Student: The target is a bacterial molybdenum cofactor carrier: MSGDTGAGTLDRVVSGGQTGVDRAALDAAREMGIPFGGWCPRGRRAEDGPIPATYPLRETPSGGYPERTAWNVRDSDGTLVITRGKPRGGTGLTVSLARRAGRPVLVVDLEAGYRVSDARAFLAENDIRVLNVAGPRESETPGIHDEAVGFLRELLS

The starting minibinder is: MSVYLKDLSKERQEKLSKLLKEAKRKGPDDSVYEIELDGEIYYIQDDPEYEGDLAVYLYEPER

Here is the predicted structure of the unmutated complex.
Amino acid sequence: MSGDTGAGTLDRVVSGGQTGVDRAALDAAREMGIPFGGWCPRGRRAEDGPIPATYPLRETPSGGYPERTAWNVRDSDGTLVITRGKPRGGTGLTVSLARRAGRPVLVVDLEAGYRVSDARAFLAENDIRVLNVAGPRESETPGIHDEAVGFLRELLS
Amino acid sequence: MSVYLKDLSKERQEKLSKLLKEAKRKGPDDSVYEIELDGEIYYIQDDPEYEGDLAVYLYEPER
Repeated sequence: MSGDTGAGTLDRVVSGGQTGVDRAALDAAREMGIPFGGWCPRGRRAEDGPIPATYPLRETPSGGYPERTAWNVRDSDGTLVITRGKPRGGTGLTVSLARRAGRPVLVVDLEAGYRVSDARAFLAENDIRVLNVAGPRESETPGIHDEAVGFLRELLS
Repeated sequence: MSVYLKDLSKERQEKLSKLLKEAKRKGPDDSVYEIELDGEIYYIQDDPEYEGDLAVYLYEPER
């Protein structure tokens, strides 16, 4: 397969731009030099205010979080969910949409026995070029942004 | 398609609101609920930017 072990074969990382895991995915991709983007709600909505313009996200027609979540699942080859515990809220929605659409989805529970090699295998086995990343917002799971950056730094290296 | 609960017919608003109240009462606290009504799947999320209104996404299996 690829000789590029750092970024693998990913063309892009996408997310909804929310605090927590979404933002971590964009931050990690930027750090690692991987193209990044995704769909955010009209108005660039996130719990910490409008998403800074430095994140190259496109706006969905509505300001609703569910629509941009659905579009990121639709417009990716597979979804990686990073969570602490069982996916809930918007994270649970992401899992439900991916599964109903029959699209690859892997849930990495940081509180369970996880291995970055399982996520690497997930990317390779499903030939994922555009990776959607989702998980809880920072207010839901304080500290998750930095933990997700750490996980993604290892995954994307 | 994403809309707001207030943008649906009054009948649909009443039915979804009732099912949502039941889901909130029975289950663990959550911010997004999957509701089935008349064979359709709705995802309903609190959206305080719209004065506490609810964002509603009707699941569409084809794009």

Where do they meet?

Tutor: The binder's strands lie against target helices bearing P66, L93, L97 and R100, while its loops reach target R45 and the loop around G89. All structures and effects here come from computation, without experimental confirmation. Mutations always refer to the binder.

Student: True or false: S31G+Q45M strengthens predicted binding.

Tutor: True, it improves, making this the current lead. On the second strand, Q45 lay against target Y65 and P66; M45 keeps P66 and reaches G89, G90 and L93. A flexible, nonpolar side chain plausibly suits that surface. Loop position 31 only grazes the target either way, but neither mutation is tested alone.

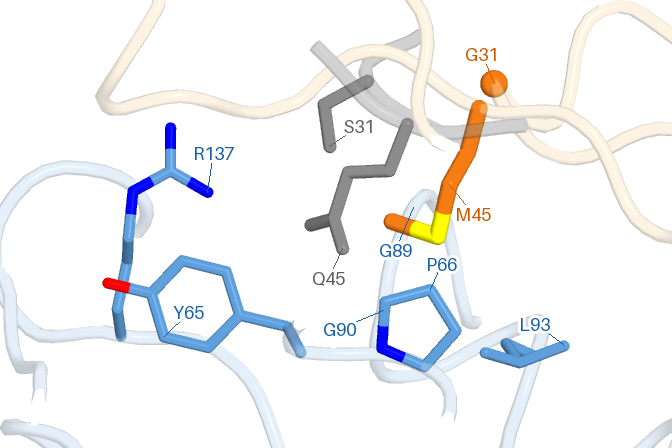
Q45M and S31G near target P66, G89 and L93, with old side chains gray, new ones orange and target residues blue. Each close-up shows one of several predicted models, with close polar atoms joined by dashes; only those that persist from model to model count as bonds in the text.

Student: Does S2V+G31A+D47E improve or worsen predicted binding?

Tutor: It worsens it greatly, leaving no reliable pose in which to read new contacts. In the lead, S2 hydrogen-bonds to target E67's backbone, which valine's side chain cannot do. D47 forms a salt bridge with target R45, and glutamate's extra length may misplace the charge.

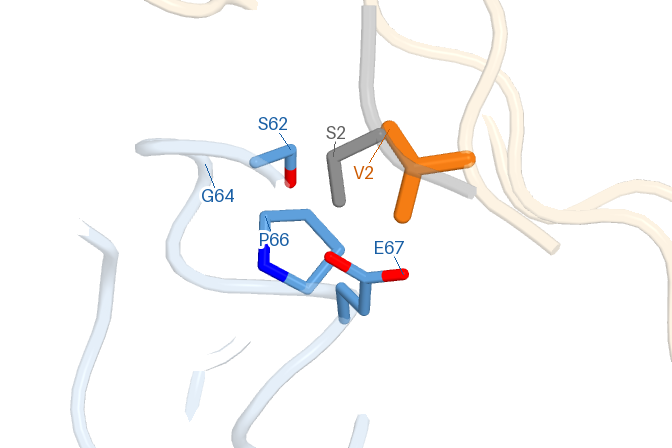
S2V beside target S62, G64, P66 and E67.

Student: Does Y4D+Y50M+Y59K enhance predicted binding?

Tutor: No, it sharply reduces it, and placement becomes uncertain. Three loop tyrosines go: Y4 brushes target R45, Y50 rests on it, and Y59 covers target L97 and R100. Lysine near that arginine could be repelled.

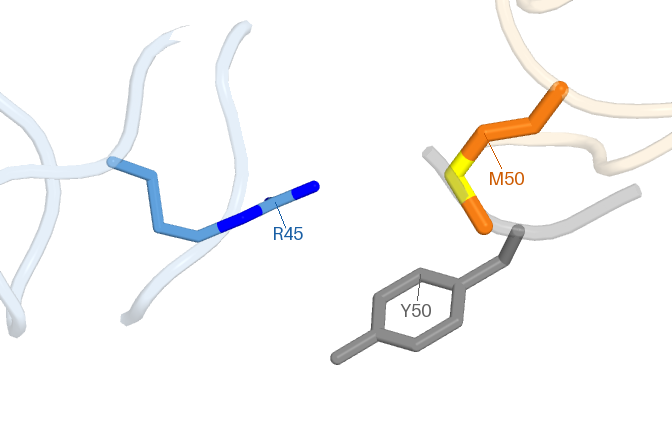
Y50M by target R45, overlaid on the lead's pose.

Student: Quick check on Y43R+D47E+R63K: gain, loss or wash?

Tutor: A large predicted loss, with no dependable pose. Y43, on the second strand, lies across target L93, S96 and L97 and hydrogen-bonds to R100. Arginine would bring positive charge to a largely greasy patch beside another arginine, though the other mutations may contribute.

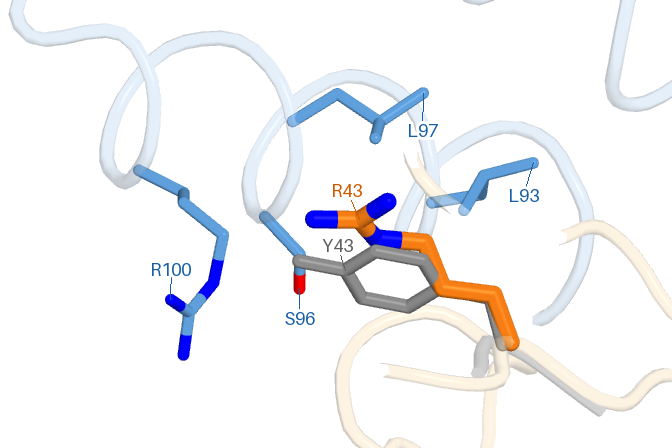
Y43R by target L93, L97 and R100, overlaid on the lead's pose.

Student: Is D29S+I41K+M45L an upgrade?

Tutor: No, a steep predicted downgrade, without a settled pose. D29 binds target R88 through its backbone, which serine retains. Lysine replaces I41's nonpolar contact with target R100 with a like charge, and branched leucine may fit differently from methionine.

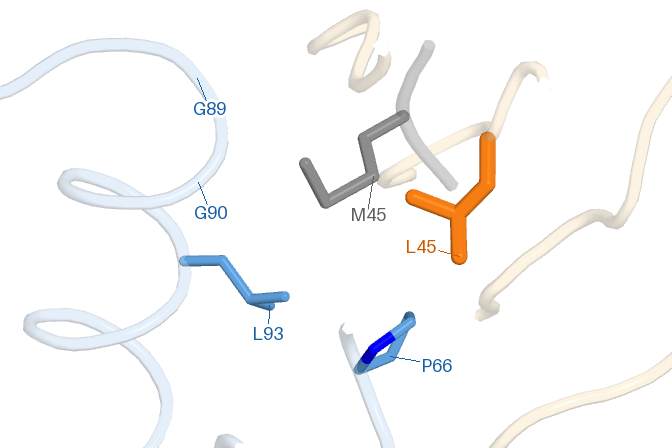
M45L among target P66, G89, G90 and L93.

Student: Is S2V+P48E favourable or unfavourable for binding?

Tutor: Strongly unfavourable in the prediction, which cannot place the binder confidently. S2's hydroxyl goes again, along with the proline resting on target Y65 and R137. That ring may also hold its loop in shape.

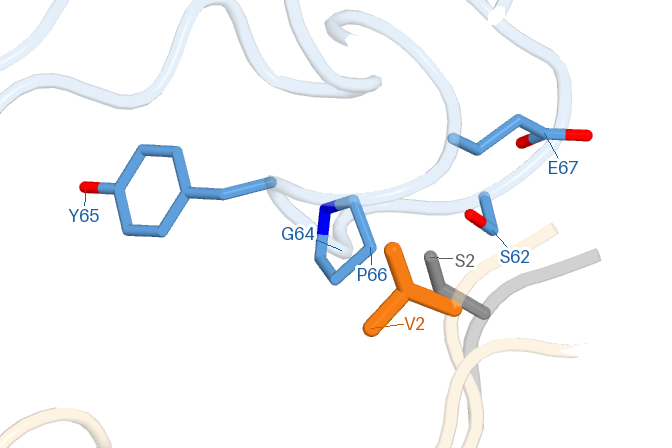
S2V near target G64 and E67, overlaid on the lead's pose.

Student: True or false: G31A+Y43W strengthens binding.

Tutor: False; predicted binding is far weaker, with no trustworthy pose. Tryptophan may be too bulky for Y43's place on the target's leucines, or the binder loop near target G89 may resent the added methyl.

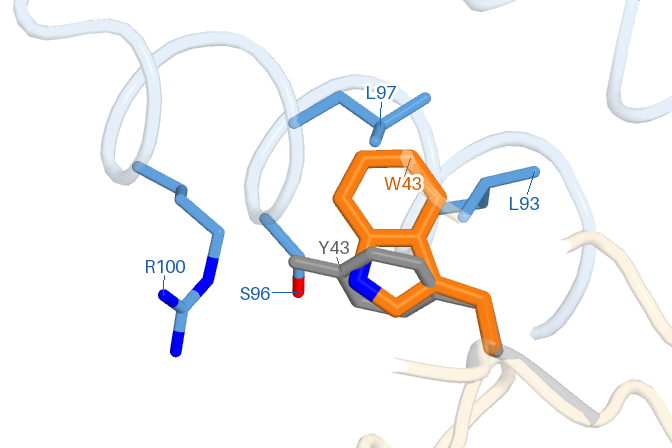
Y43W against target L93, S96 and L97, overlaid on the lead's pose.

Student: Can you tell me whether S2F+E49D+Y59F improves or worsens binding?

Tutor: It worsens predicted binding, and the pose is doubtful. Positions 2 and 59 lose hydroxyls, while shorter aspartate may struggle to keep E49's salt bridge with target R45.

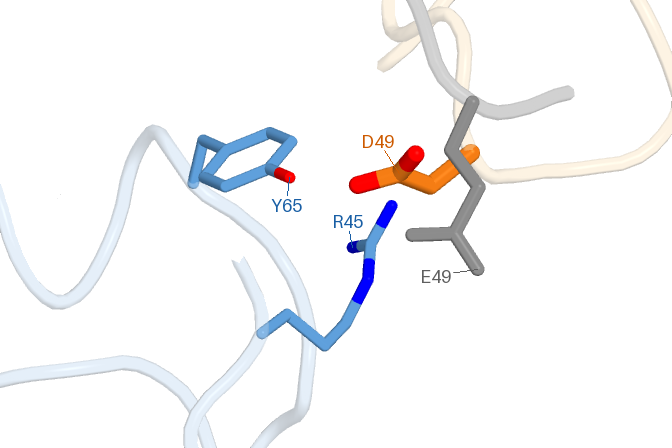
E49D near target R45 and Y65, overlaid on the lead's pose.

Student: Does the D30N+Y57N variant enhance binding?

Tutor: No, predicted binding drops heavily, with no clear placement. D30 loses the charge that pairs with target K86. On the third strand, Y57 spans target P66, E67, A70 and L97, a surface that small, polar asparagine probably cannot cover.

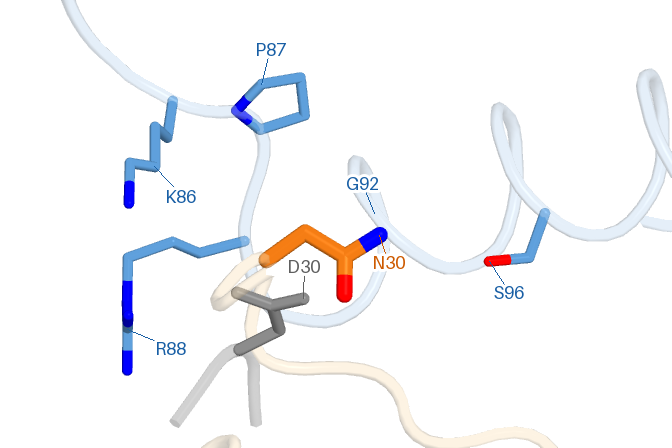
D30N near target K86 and R88.

Student: E34D+Y43R+Y57D: gain, loss or wash?

Tutor: A predicted loss, with a shifted pose. On the first strand, E34's salt bridge with target R100 dwindles to a glancing contact. R43 only skims target L97, and D57 sits near the like-charged target E67. Replacing both rings with charges probably undermines the central packing.

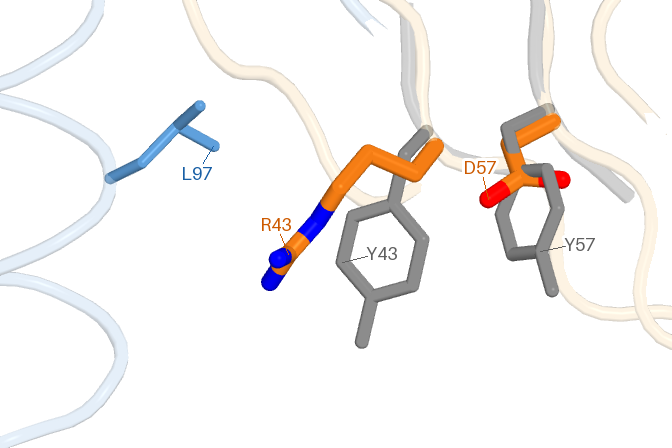
Y43R and Y57D with target L97, the old binder overlaid on the new pose.

Student: Is S2Y+P48E an upgrade?

Tutor: No, a major predicted downgrade, with no credible pose. Tyrosine has a hydroxyl but holds it much farther out than serine. Both variants with P48E also alter S2, so the proline's role stays unresolved.

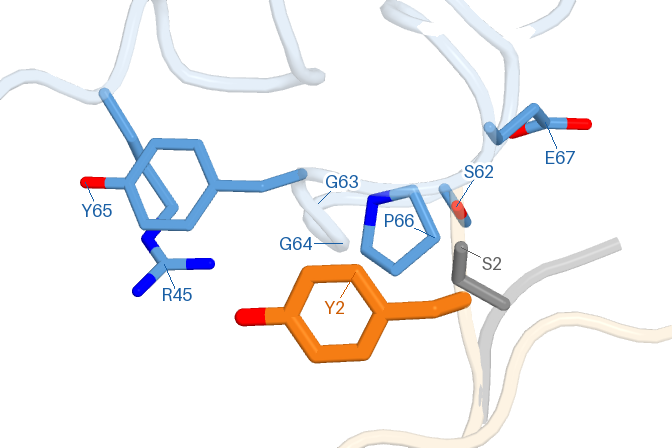
S2Y near target S62, G64 and E67, overlaid on the lead's pose.

Student: State whether D30G+I41L+Y43H is favourable or unfavourable.

Tutor: Very unfavourable, by prediction, and the pose is unresolved. Glycine removes the salt bridge to target K86, leucine reshapes the contact with target R100, and histidine offers the target's leucines a smaller, more polar ring.

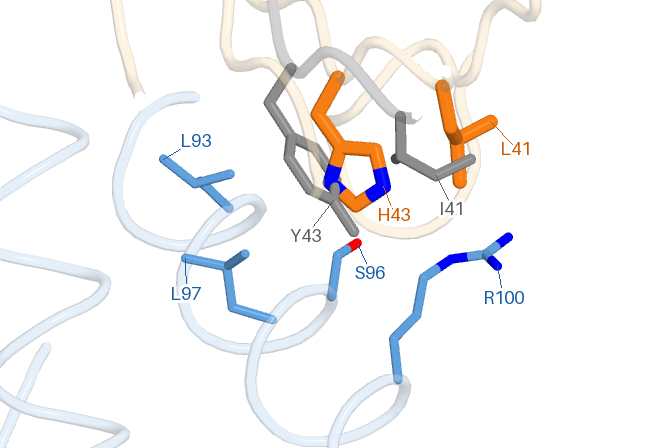
Y43H and I41L by target L93, L97 and R100.

Student: True or false: G31W+E49N+Y57K strengthens binding.

Tutor: False; it is predicted to be much weaker, with no firm pose. Tryptophan may crowd the target's G89 loop, asparagine lacks the charge for target R45, and lysine removes the ring over target P66.

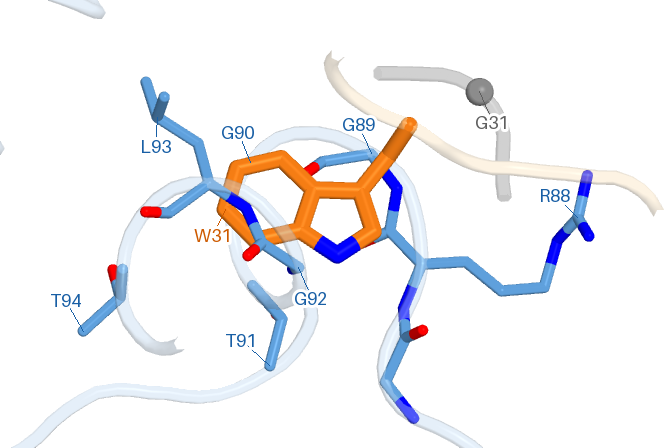
G31W beside target R88, G89 and G90, overlaid on the lead's pose.

Student: Does Y43F+Y50N+D53L improve or worsen binding?

Tutor: It improves predicted binding and becomes the current lead. F43 gives up the hydrogen bond to target R100 but packs against it, along with L93, S96 and L97. That suggests the six-membered ring matters more than the hydroxyl. N50 only grazes target R45, and position 53 makes no lasting contact before or after, so the contacts don't reveal where the gain arises.

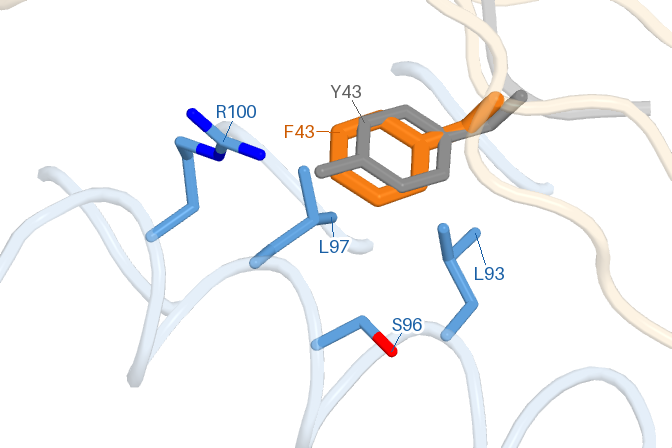
Y43F against target L93, S96, L97 and R100.

Student: Does G27A+Y57W+E60D enhance binding?

Tutor: Yes, it enhances predicted binding, giving a new current lead. W57 keeps target P66, E67 and A70 but leaves L97, and binder M45 loses target L93. The broader ring may cover its patch better, though the contacts don't establish that. Loop positions 27 and 60 have no stable target contact either way, yet could contribute through the binder's shape.

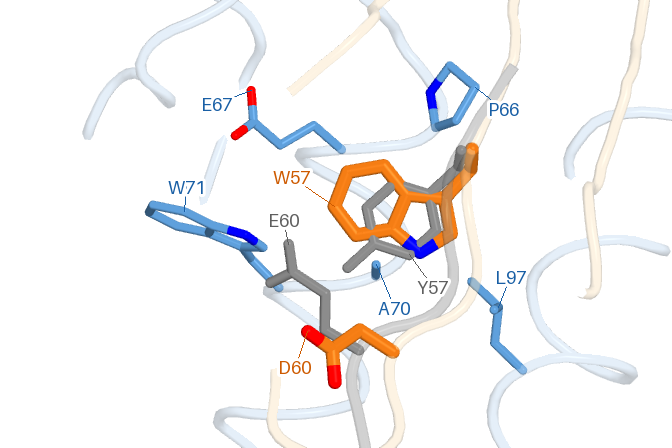
Y57W and E60D, with target P66, E67, A70 and W71.

Student: Quick check on I41L+F43H+E49Q: gain, loss or wash?

Tutor: A heavy predicted loss, with placement uncertain. In this lead, E49 pairs with target R45 and hydrogen-bonds to target Y65 and the backbone of target E47. Glutamine keeps the length without the charge, while histidine again makes position 43 more polar.

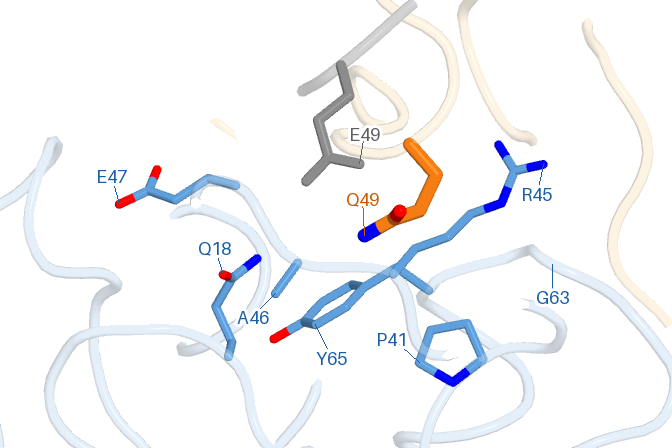
E49Q among target R45, E47 and Y65.

Student: Is V3K+D47S+Y59F an upgrade?

Tutor: No, a severe predicted downgrade, lacking a reliable pose. V3 only brushes target S62 and G64, and phenylalanine keeps Y59's ring. Losing D47's salt bridge with target R45 is a plausible cause, though unproven.

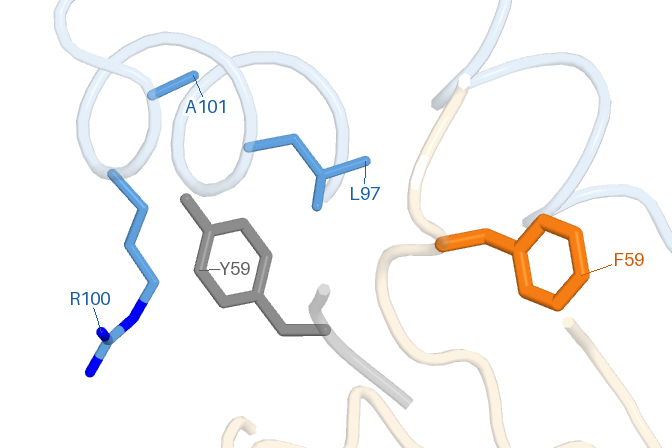
Y59F by target L97, R100 and A101, overlaid on the lead's pose.

Student: Is E34G+E49R favourable or unfavourable?

Tutor: Highly unfavourable in the model, with no convincing pose. Glycine removes the salt bridge to target R100 and may loosen the first strand. Arginine reverses the charge facing target R45.

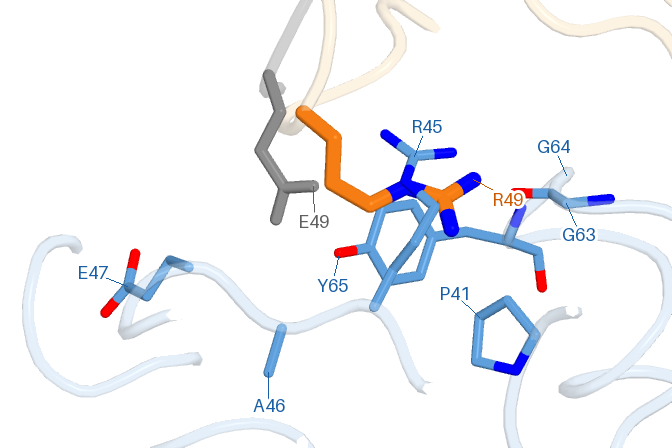
E49R near target R45 and Y65, overlaid on the lead's pose.

Student: True or false: I41L+D47L+Y59F strengthens binding.

Tutor: False; predicted binding falls steeply, and no pose is dependable. Leucine cannot replace D47's salt bridge with target R45. I41L and Y59F, both beside target R100, look mild but appear only in losing combinations, so their own effects remain unknown.

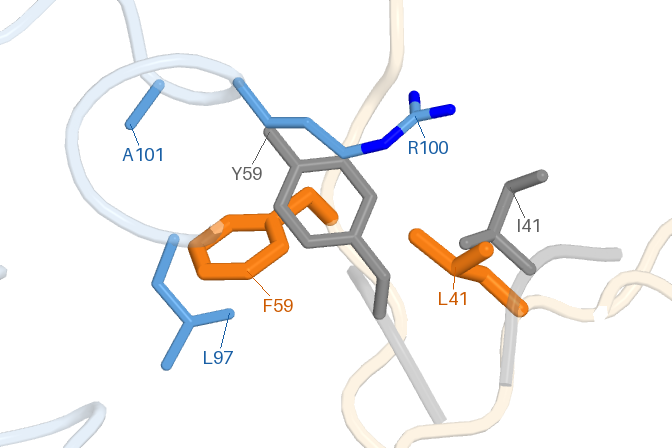
Y59F and I41L by target L97 and R100, overlaid on the lead's pose.

Student: Which design comes out best?

Tutor: The one carrying S31G+Q45M, Y43F+Y50N+D53L and G27A+Y57W+E60D from rounds 1, 14 and 15. It has a confidently modelled interface and far better predicted binding than the start: MSVYLKDLSKERQEKLSKLLKEAKRKAPDDGVYEIELDGEIYFIMDDPENEGLLAVWLYDPER

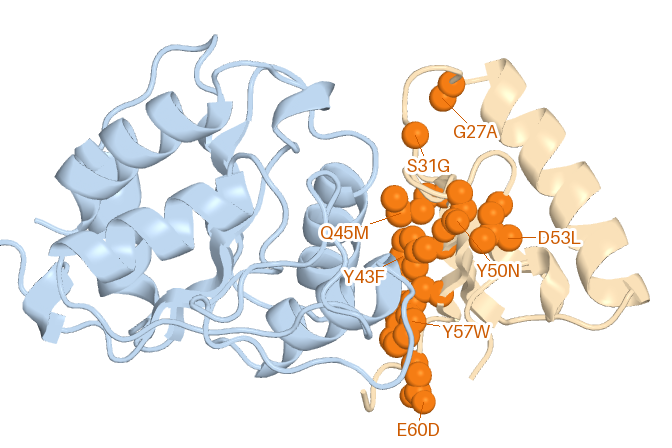
The final complex, target pale blue and binder pale orange, with side chains that differ from the start as orange spheres.

Student: So what does this target want from a binder?

Tutor: The predictions favour a nonpolar centre: binder F43 on target L93 and L97, with M45 and a large aromatic at 57 around target P66. Binder V32 adds packing on target L93, and I41 and Y59 on target R100.

Around that centre they favour acids facing the target's positive charges: binder D30 at K86 and R88, E34 at R100, and D47 and E49 at R45. The best design also keeps S2 and P48, with glycine at 31.

They disfavour variants that put charged or small polar residues at 43 or 57, or that remove, resize or reverse those acids. Every round combines mutations, so these preferences are inferences rather than isolated effects.